# Tuning a nanobody against a Methanosarcinales thioredoxin-like protein

The starting design is a nanobody that sits mostly on the loops of a thioredoxin-like fold domain-containing protein from Methanosarcinales, using CDR2, CDR3 and part of its framework. All structures and binding outcomes here come from a prediction model rather than from experiments.

Target: MPKVTLVHADWCRLCPAASKLWKSLQSEYEFEYEEVDIDTEKGQELAGKHSIMGVPTTIIDDEVIYVGVPEKDEAVSMLS

Starting design: DVQLVESGGGLVQPGGSLRLSCAASGFTISDYAMGWFRQAPGKEREFIGTIIAEDGRTWYAVSEKGRFTISRDNSKNTLYLQMNSLRPEDTAVYYCARSDDKYSIAYAEYWGQGTLVTVSS

Modelled complex:
């Protein structure tokens, strides 16, 4: 089962769209999901570990897969 | 005609400090995400940190120990990298970059020519 981590921020106007997309997919697909605010200690740790260069950023199974807001079919393909 | 010109590099002793500048022209620096990168000889280019558009929030990759600080002066349209407690492994060519995005430097479109920092006794 994939684990999806969305790195986001309150000041990021694009981040709500990414959050809404991933949350909506949980009704159709099986994956673990968490959101991490980049301004928190955990968010800063992830940013350092993965060299995160922007928000929103999607990490799947400890690997940065996408930066930005994916289309639905792109997001589904990342779960395979 | 977007241009980024880095300056302020040079030879510095271990433990020393250096402030790099990135003079920008052709755009307003607070309108885009910007960042600093470096490339040591024989290595891939490495992300240092970013400053986003508008509020100018920052975060850092490699320099999590608080040695490096990004700032900008909007009146001079200039981005800065303050480097403290320098070590020989910080020797690299340092680049500033701009993306077309407000919140991400991941797809940077514009790069300066770089400024060399050498940390050696």
């Amino acid at each position: 089962m994939p684990k999806v981590t969305l790195v986001h921020a309150d000041w990021c106007r694009l981040c709500p769209a990414a959050s809404k997309l991933w949350k909506s997919l949980q009704s159709e697909y099986e994956f673990e999901y968490e959101e991490v605010d980049i301004d928190t200690e955990k968010g800063q740790e992830l940013a350092g570990k993965h060299s995160i260069m922007g928000v929103p950023t999607t990490i799947i199974d400890d690997e940065v897969i996408y930066v930005g807001v994916p289309e639905k079919d792109e997001a589904v393909s990342m779960l395979s | 005609d977007v241009q980024l010109v880095e300056s302020g590099g040079g030879l510095v002793q271990p433990g020393g400090s250096l402030r790099l500048s990135c003079a920008a022209s052709g755009f307003t620096i607070s309108d885009y995400a910007m960042g600093w990168f470096r490339q040591a000889p024989g290595k891939e280019r490495e992300f240092i940190g970013t400053i986003i558009a508008e509020d100018g929030r920052t975060w850092y990759a490699v320099s999590e120990k608080g040695r490096f600080t990004i700032s900008r002066d909007n009146s001079k349209n200039t981005l800065y990298l303050q480097m403290n407690s320098l070590r020989p492994e910080d020797t690299a060519v340092y680049y500033c970059a701009r993306s077309d995005d407000k919140y991400s430097i991941a797809y940077a479109e514009y790069w300066g020519q770089g400024t060399l920092v050498t940390v050696s006794s």

Numbering runs sequentially along each chain, not by an antibody scheme. The binder's I52, R57, W59 and Y103 gather around target W11, while its F37, F47, I105 and A106 surround target M53. Salt bridges join binder E54 to target R13 and binder R57 to target D39. Each variant is made from the incumbent, the best design so far.

## E54D/W59T/Y103M/Y107R

Binder E54 pairs with target R13, W59 and Y103 both lean on target W11, and Y107 rests on target V67. The variant is a far poorer predicted binder, with no reliable pose. Removing so much aromatic surface probably hollows out the interface, though no single change can be blamed.

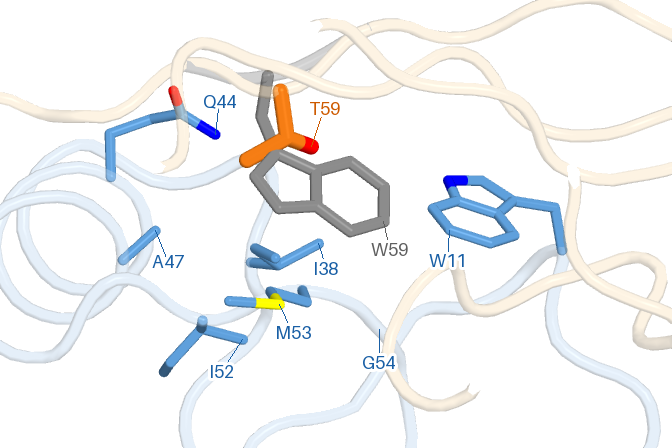
W59T laid onto the earlier pose, with the old side chain gray, the new one orange and target residues, including W11, I38 and I52, blue. These views use one predicted model apiece and draw its polar contacts as dashes; the description keeps to bonds found in a majority of the models.

## W59V/I105V/A106V/Y107R

In CDR2, W59 touches target W11, I38 and G54 and hydrogen-bonds to the backbone of target I52. In CDR3, I105, A106 and Y107 together cover target M53 and V67. This set underperforms badly in silico, and the model cannot place it with confidence. Valine is hydrophobic, but at position 59 it may be too short to replace an indole.

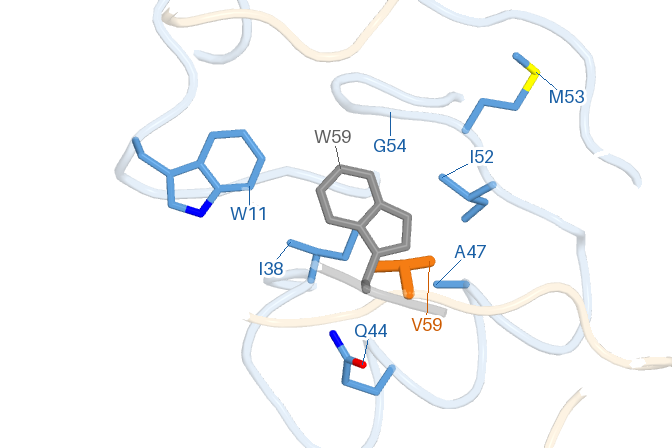
W59V among target W11, I38, I52 and G54.

## I52V/K102E

The binder's I52 lies against target W11, while K102 in CDR3 has no lasting contact. The pair is computed to be favorable and becomes the incumbent.

V52 still meets target W11, and E102 forms a salt bridge with target R13. Binder Y103 gains a hydrogen bond to that arginine's backbone, while S104 loosens from target G54. Swapping a positive charge for a negative one beside an arginine plausibly helps, but this variant cannot separate the two changes.

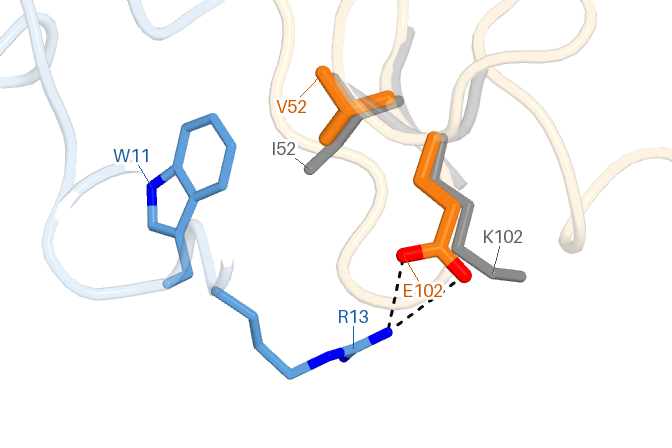
I52V and K102E with target W11 and R13.

## S104N

S104 in CDR3 only grazes target M53, G54 and V67. With asparagine there, the design underperforms in silico. N104 settles against target G54 and V67, but binder Y107 loses its hold on V67, so the larger side chain may gain contact at a neighbor's expense.

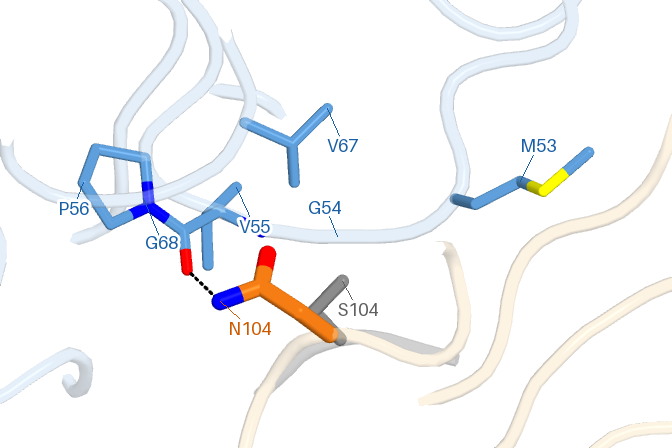
S104N near target M53, G54 and V67.

## W59F/Y107M

W59 now spans target W11, I38, A47 and G54 and bonds to the target I52 backbone, while Y107 touches target V67. The result is computed to be strongly unfavorable.

F59 keeps much of the packing but has no ring NH to donate the hydrogen bond. M107 finds no steady partner, and binder F47 leaves target S51. The lost bond is a plausible cause, although either change could contribute.

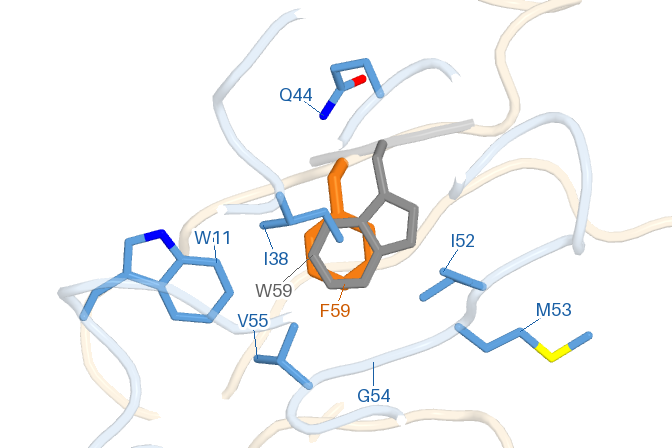
W59F with target W11, I38, I52 and M53.

## E54D/D55P/S104N/E109A

Binder E54 pairs with target R13, D55 brushes target W11, S104 skims the target near G54, and E109 has no steady contact. Predicted binding is about unchanged, so the incumbent stays.

P55 now rests on target W11, N104 meets target G54, and Y103 bonds to the W11 backbone. These gains may offset losing the salt bridge at position 54 and Y107's contact with target V67.

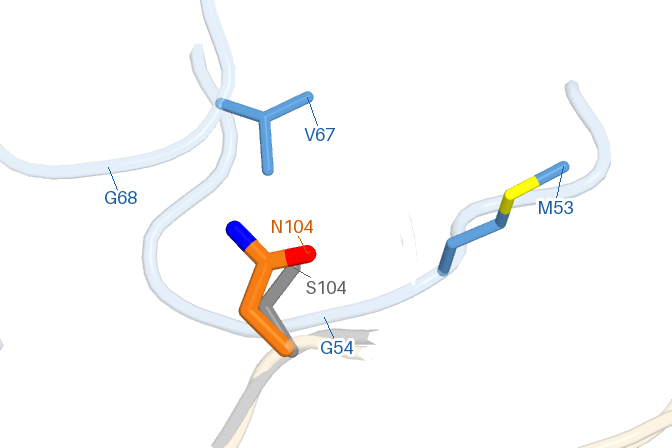
S104N beside target M53, G54, V67 and G68.

## A106G

A106 in CDR3 sits against target V67. Removing its methyl group makes a much poorer predicted binder, and no dependable pose emerges. Lost packing or a more flexible loop could be responsible, at least with these neighboring residues.

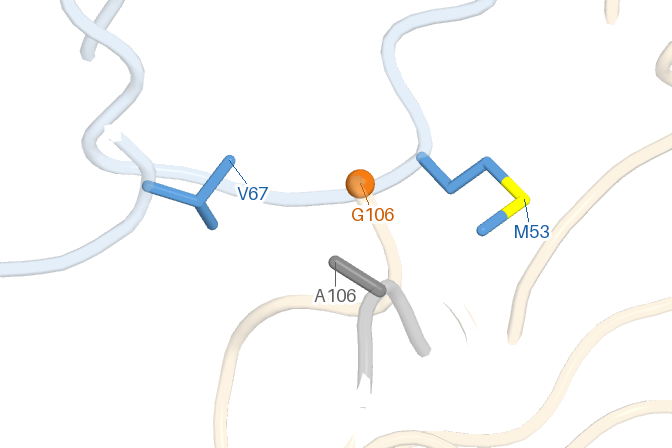
A106G with target M53 and V67.

## E54L/Y103K

Binder E54 supplies a charge partner for target R13. Y103 lies across target W11, C12, L14 and V55, with hydrogen bonds to R13 and V55. The variant underperforms by a wide margin in silico, and its placement is uncertain. It removes an acid, adds a positive charge near target R13 and gives up a well-embedded ring, any of which could hurt.

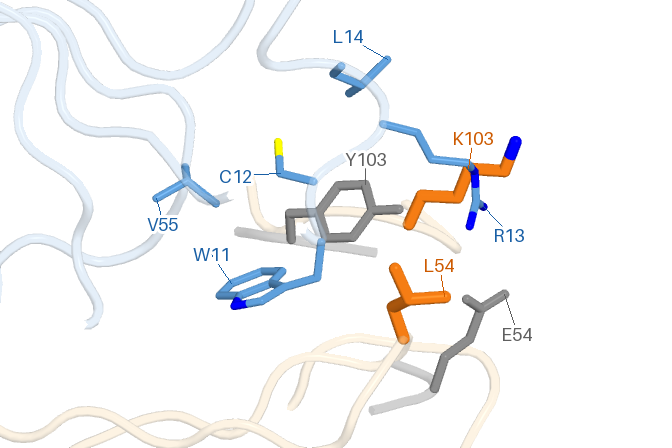
Y103K and E54L laid onto the earlier pose, with target W11, C12, R13, L14 and V55.

## I29L

I29 in CDR1 makes no consistent contact with the target. The change is computed to be roughly neutral and is not kept. L29 makes none either, as suits a conservative swap outside the interface.

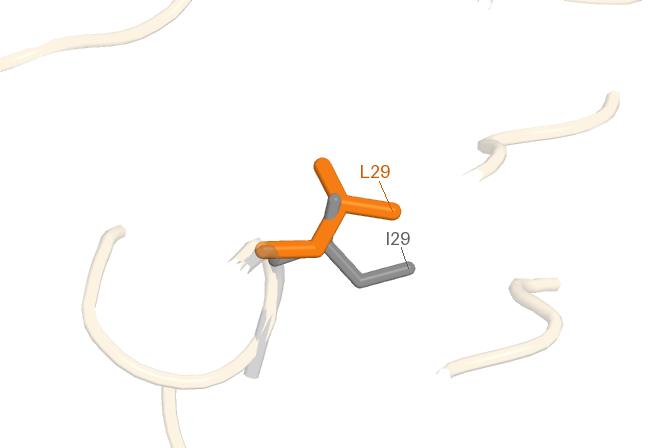
I29L, with no target residue close enough to draw.

## E54Y/R57K/T58I/I105R

Binder E54 and R57 pair with target R13 and D39, and R57 also lines target W11. T58 brushes target Q44, while I105 holds target M53 through packing and a backbone hydrogen bond. The combination is computed to be highly unfavorable and has no trustworthy pose. Disturbed salt bridges and a charge beside the methionine are both possible causes.

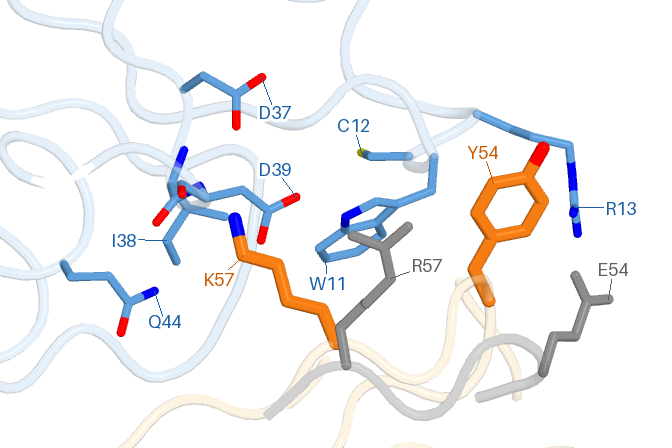
R57K and E54Y laid onto the earlier pose, near target W11, R13 and D39.

## E102G/Y103G/I105V/A106H

Along CDR3, E102 pairs with target R13, Y103 covers the target's W11 loop, I105 holds target M53 and A106 meets target V67. This is a far poorer predicted binder, which the model cannot dock convincingly. Adjacent glycines strip away side chains and probably slacken the loop as well.

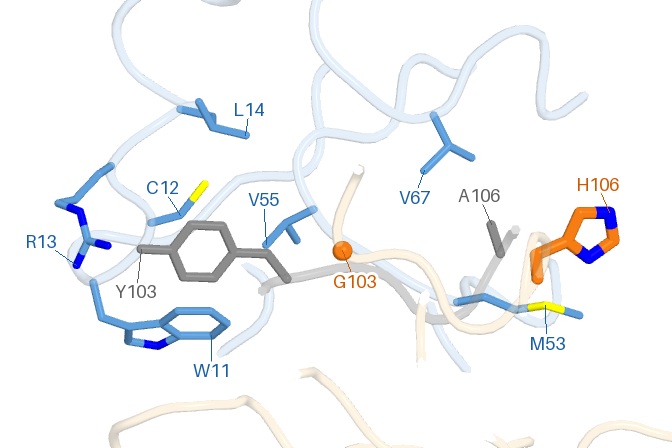
Y103G and A106H laid onto the earlier pose, near target W11, R13, M53 and V67.

## E54Q/D55P/S104N/A106G

Binder E54 bridges to target R13, D55 and S104 make only glancing contact, and A106 touches target V67. Together the changes outperform the incumbent in silico, and all are carried forward.

P55 lies on target W11 and N104 on target G54. Q54 loses the salt bridge, and G106 and Y107 no longer pack against target V67. Proline may help by stiffening CDR2 and offering its ring to the indole. Yet S104N and A106G are each unfavorable alone, and D55P/S104N also appears in a neutral variant. The effects seem to depend on one another in a way the contacts do not explain.

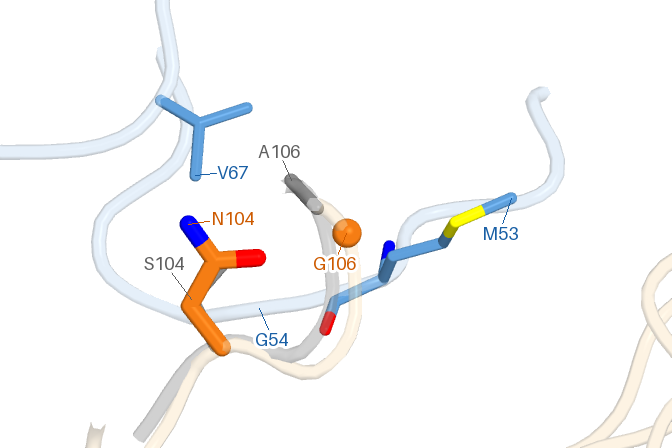
S104N and A106G with target M53, G54 and V67.

## V52I

Binder V52 touches target W11, and this change restores the original isoleucine. The reversion is computed to be unfavorable. Isoleucine reaches the same tryptophan, so the contacts offer no explanation, but the result suggests that valine contributes in its own right.

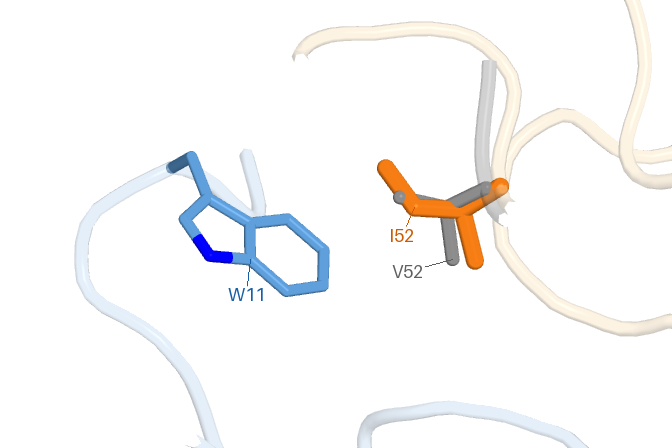
V52I beside target W11.

## Y107N

In the incumbent, Y107 in CDR3 no longer has a steady target contact. The asparagine variant is a better predicted binder and takes over as incumbent. N107 has no steady contact either, so any benefit is probably indirect, perhaps from shedding an idle bulky ring.

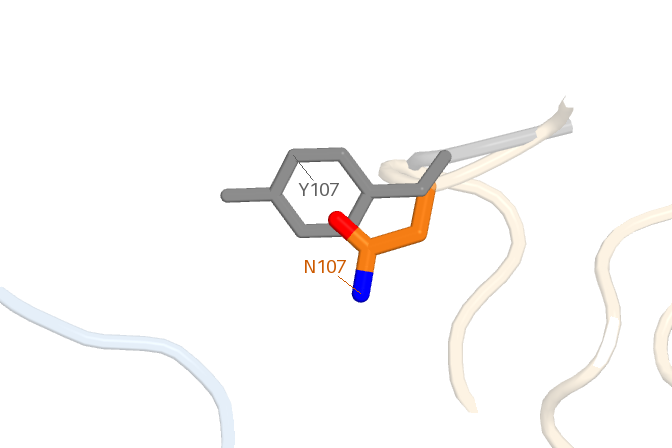
Y107N, with no target residue near enough to show.

## W59Y/Y103S

Binder W59 and Y103 both flank target W11 and bond to the target backbone. The pair underperforms severely in silico.

Y59 retains only target I38, and S103 bonds to target V55 but loses the ring's packing. Binder N104 and N107 gain hydrogen bonds to the backbones of target P56 and V67. These polar gains apparently cannot replace the aromatic cover around W11.

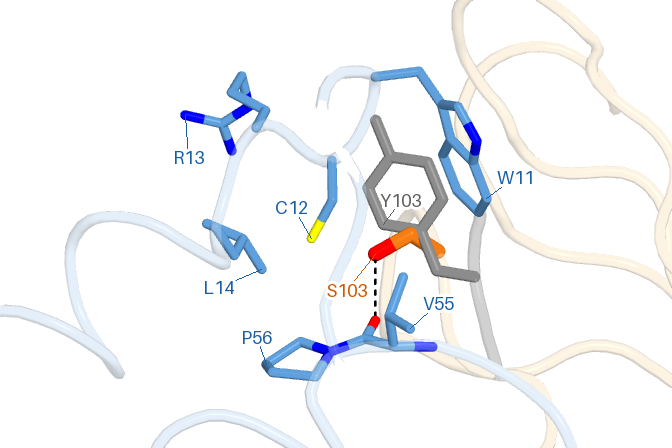
Y103S with target W11, C12, L14 and V55.

## P55A/R57L/E102R/I105L

Binder P55 and R57 touch target W11, R57 and E102 pair with target D39 and R13, and I105 grips target M53. The outcome is a much poorer predicted binder.

A55 and L57 still reach W11, but both salt bridges vanish. L105 keeps only its backbone bond, and Y103 loses its bond to the R13 backbone and its packing on target V55. Poorer charge matching is a likely contributor.

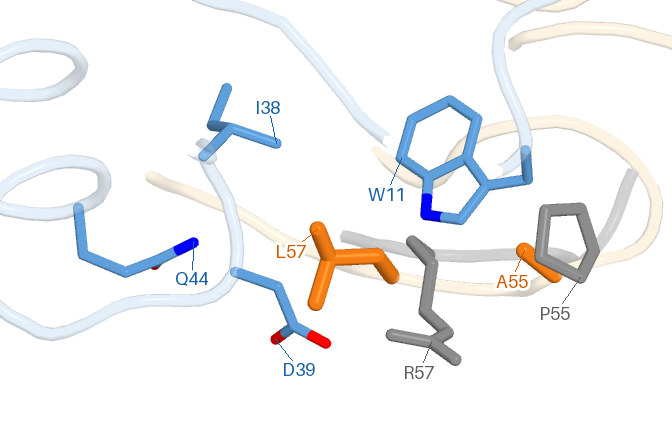
R57L and P55A with target W11, I38, D39 and Q44.

## R57Y

R57 in CDR2 lies along target W11 and pairs with target D39. Tyrosine here underperforms in silico. It touches both residues but cannot form the salt bridge, and binder F47 and W59 lose target S51 and A47, respectively. The position seems to benefit from charge as well as bulk.

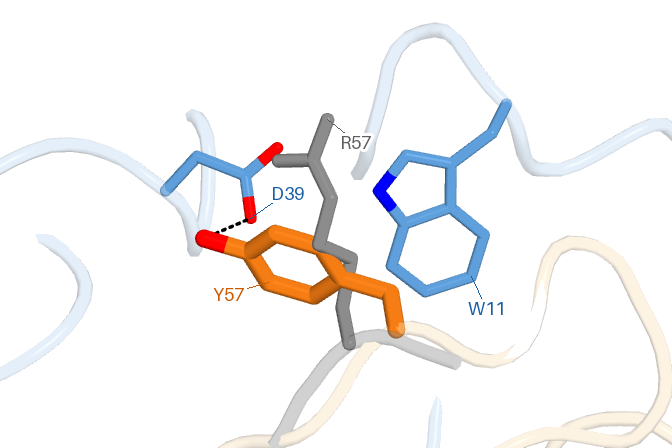
R57Y with target W11 and D39.

## N104T

Binder N104 now rests on target G54 and V67. Threonine is computed to be unfavorable. It keeps V67 and adds a hydrogen bond to the target M53 backbone, but gives up G54. Its branched shape may fit this spot less well despite the new bond.

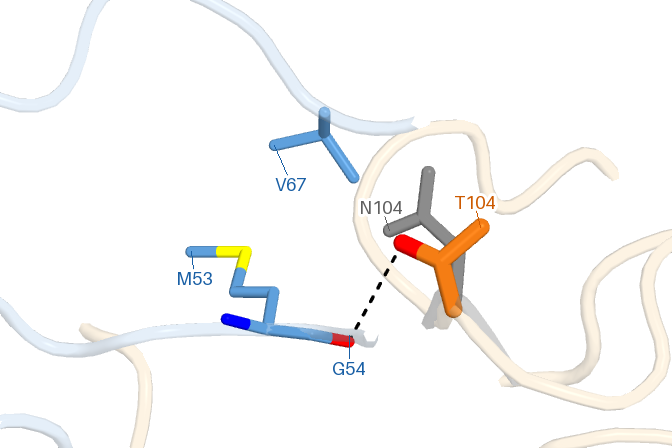
N104T with target M53, G54 and V67.

## The final design and what the predictions favor

The best design overall carries I52V/E54Q/D55P/K102E/S104N/A106G/Y107N. It is a far better predicted binder than the start, with a confidently modelled interface.

Final design: DVQLVESGGGLVQPGGSLRLSCAASGFTISDYAMGWFRQAPGKEREFIGTIVAQPGRTWYAVSEKGRFTISRDNSKNTLYLQMNSLRPEDTAVYYCARSDDEYNIGNAEYWGQGTLVTVSS

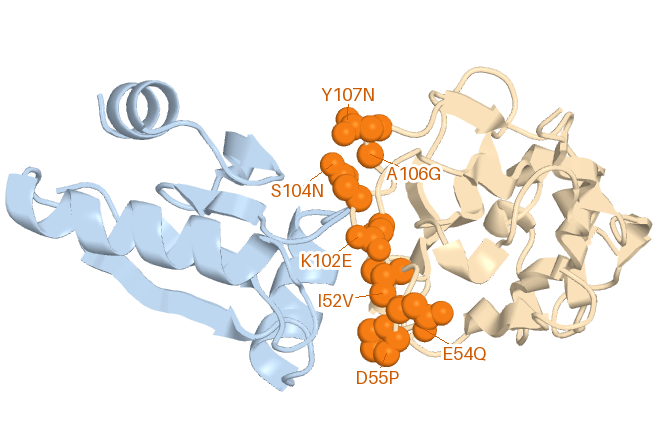
The final complex, with the target pale blue, the binder pale orange and side chains that differ from the start as orange spheres.

The predictions favor enclosing target W11 with tryptophan at binder position 59 and tyrosine at 103, both combining broad packing with hydrogen bonds to the target backbone. Valine at 52 and proline at 55 complete that cluster. Beside it, they favor matched charges: arginine at 57 for target D39 and glutamate at 102 for target R13.

Target M53 sits among the binder's hydrophobic F37, F47 and I105, and framework V62 pairs backbone to backbone with target G48. In the final loop, asparagine is preferred over threonine at 104 and over tyrosine at 107.

The predictions argue against replacing W59 or Y103, since every variant doing so fares far worse, though neither is changed alone. They also discourage removing the charge at 57, reversing it at 102 alongside other changes, or adopting S104N or A106G without their accompanying changes.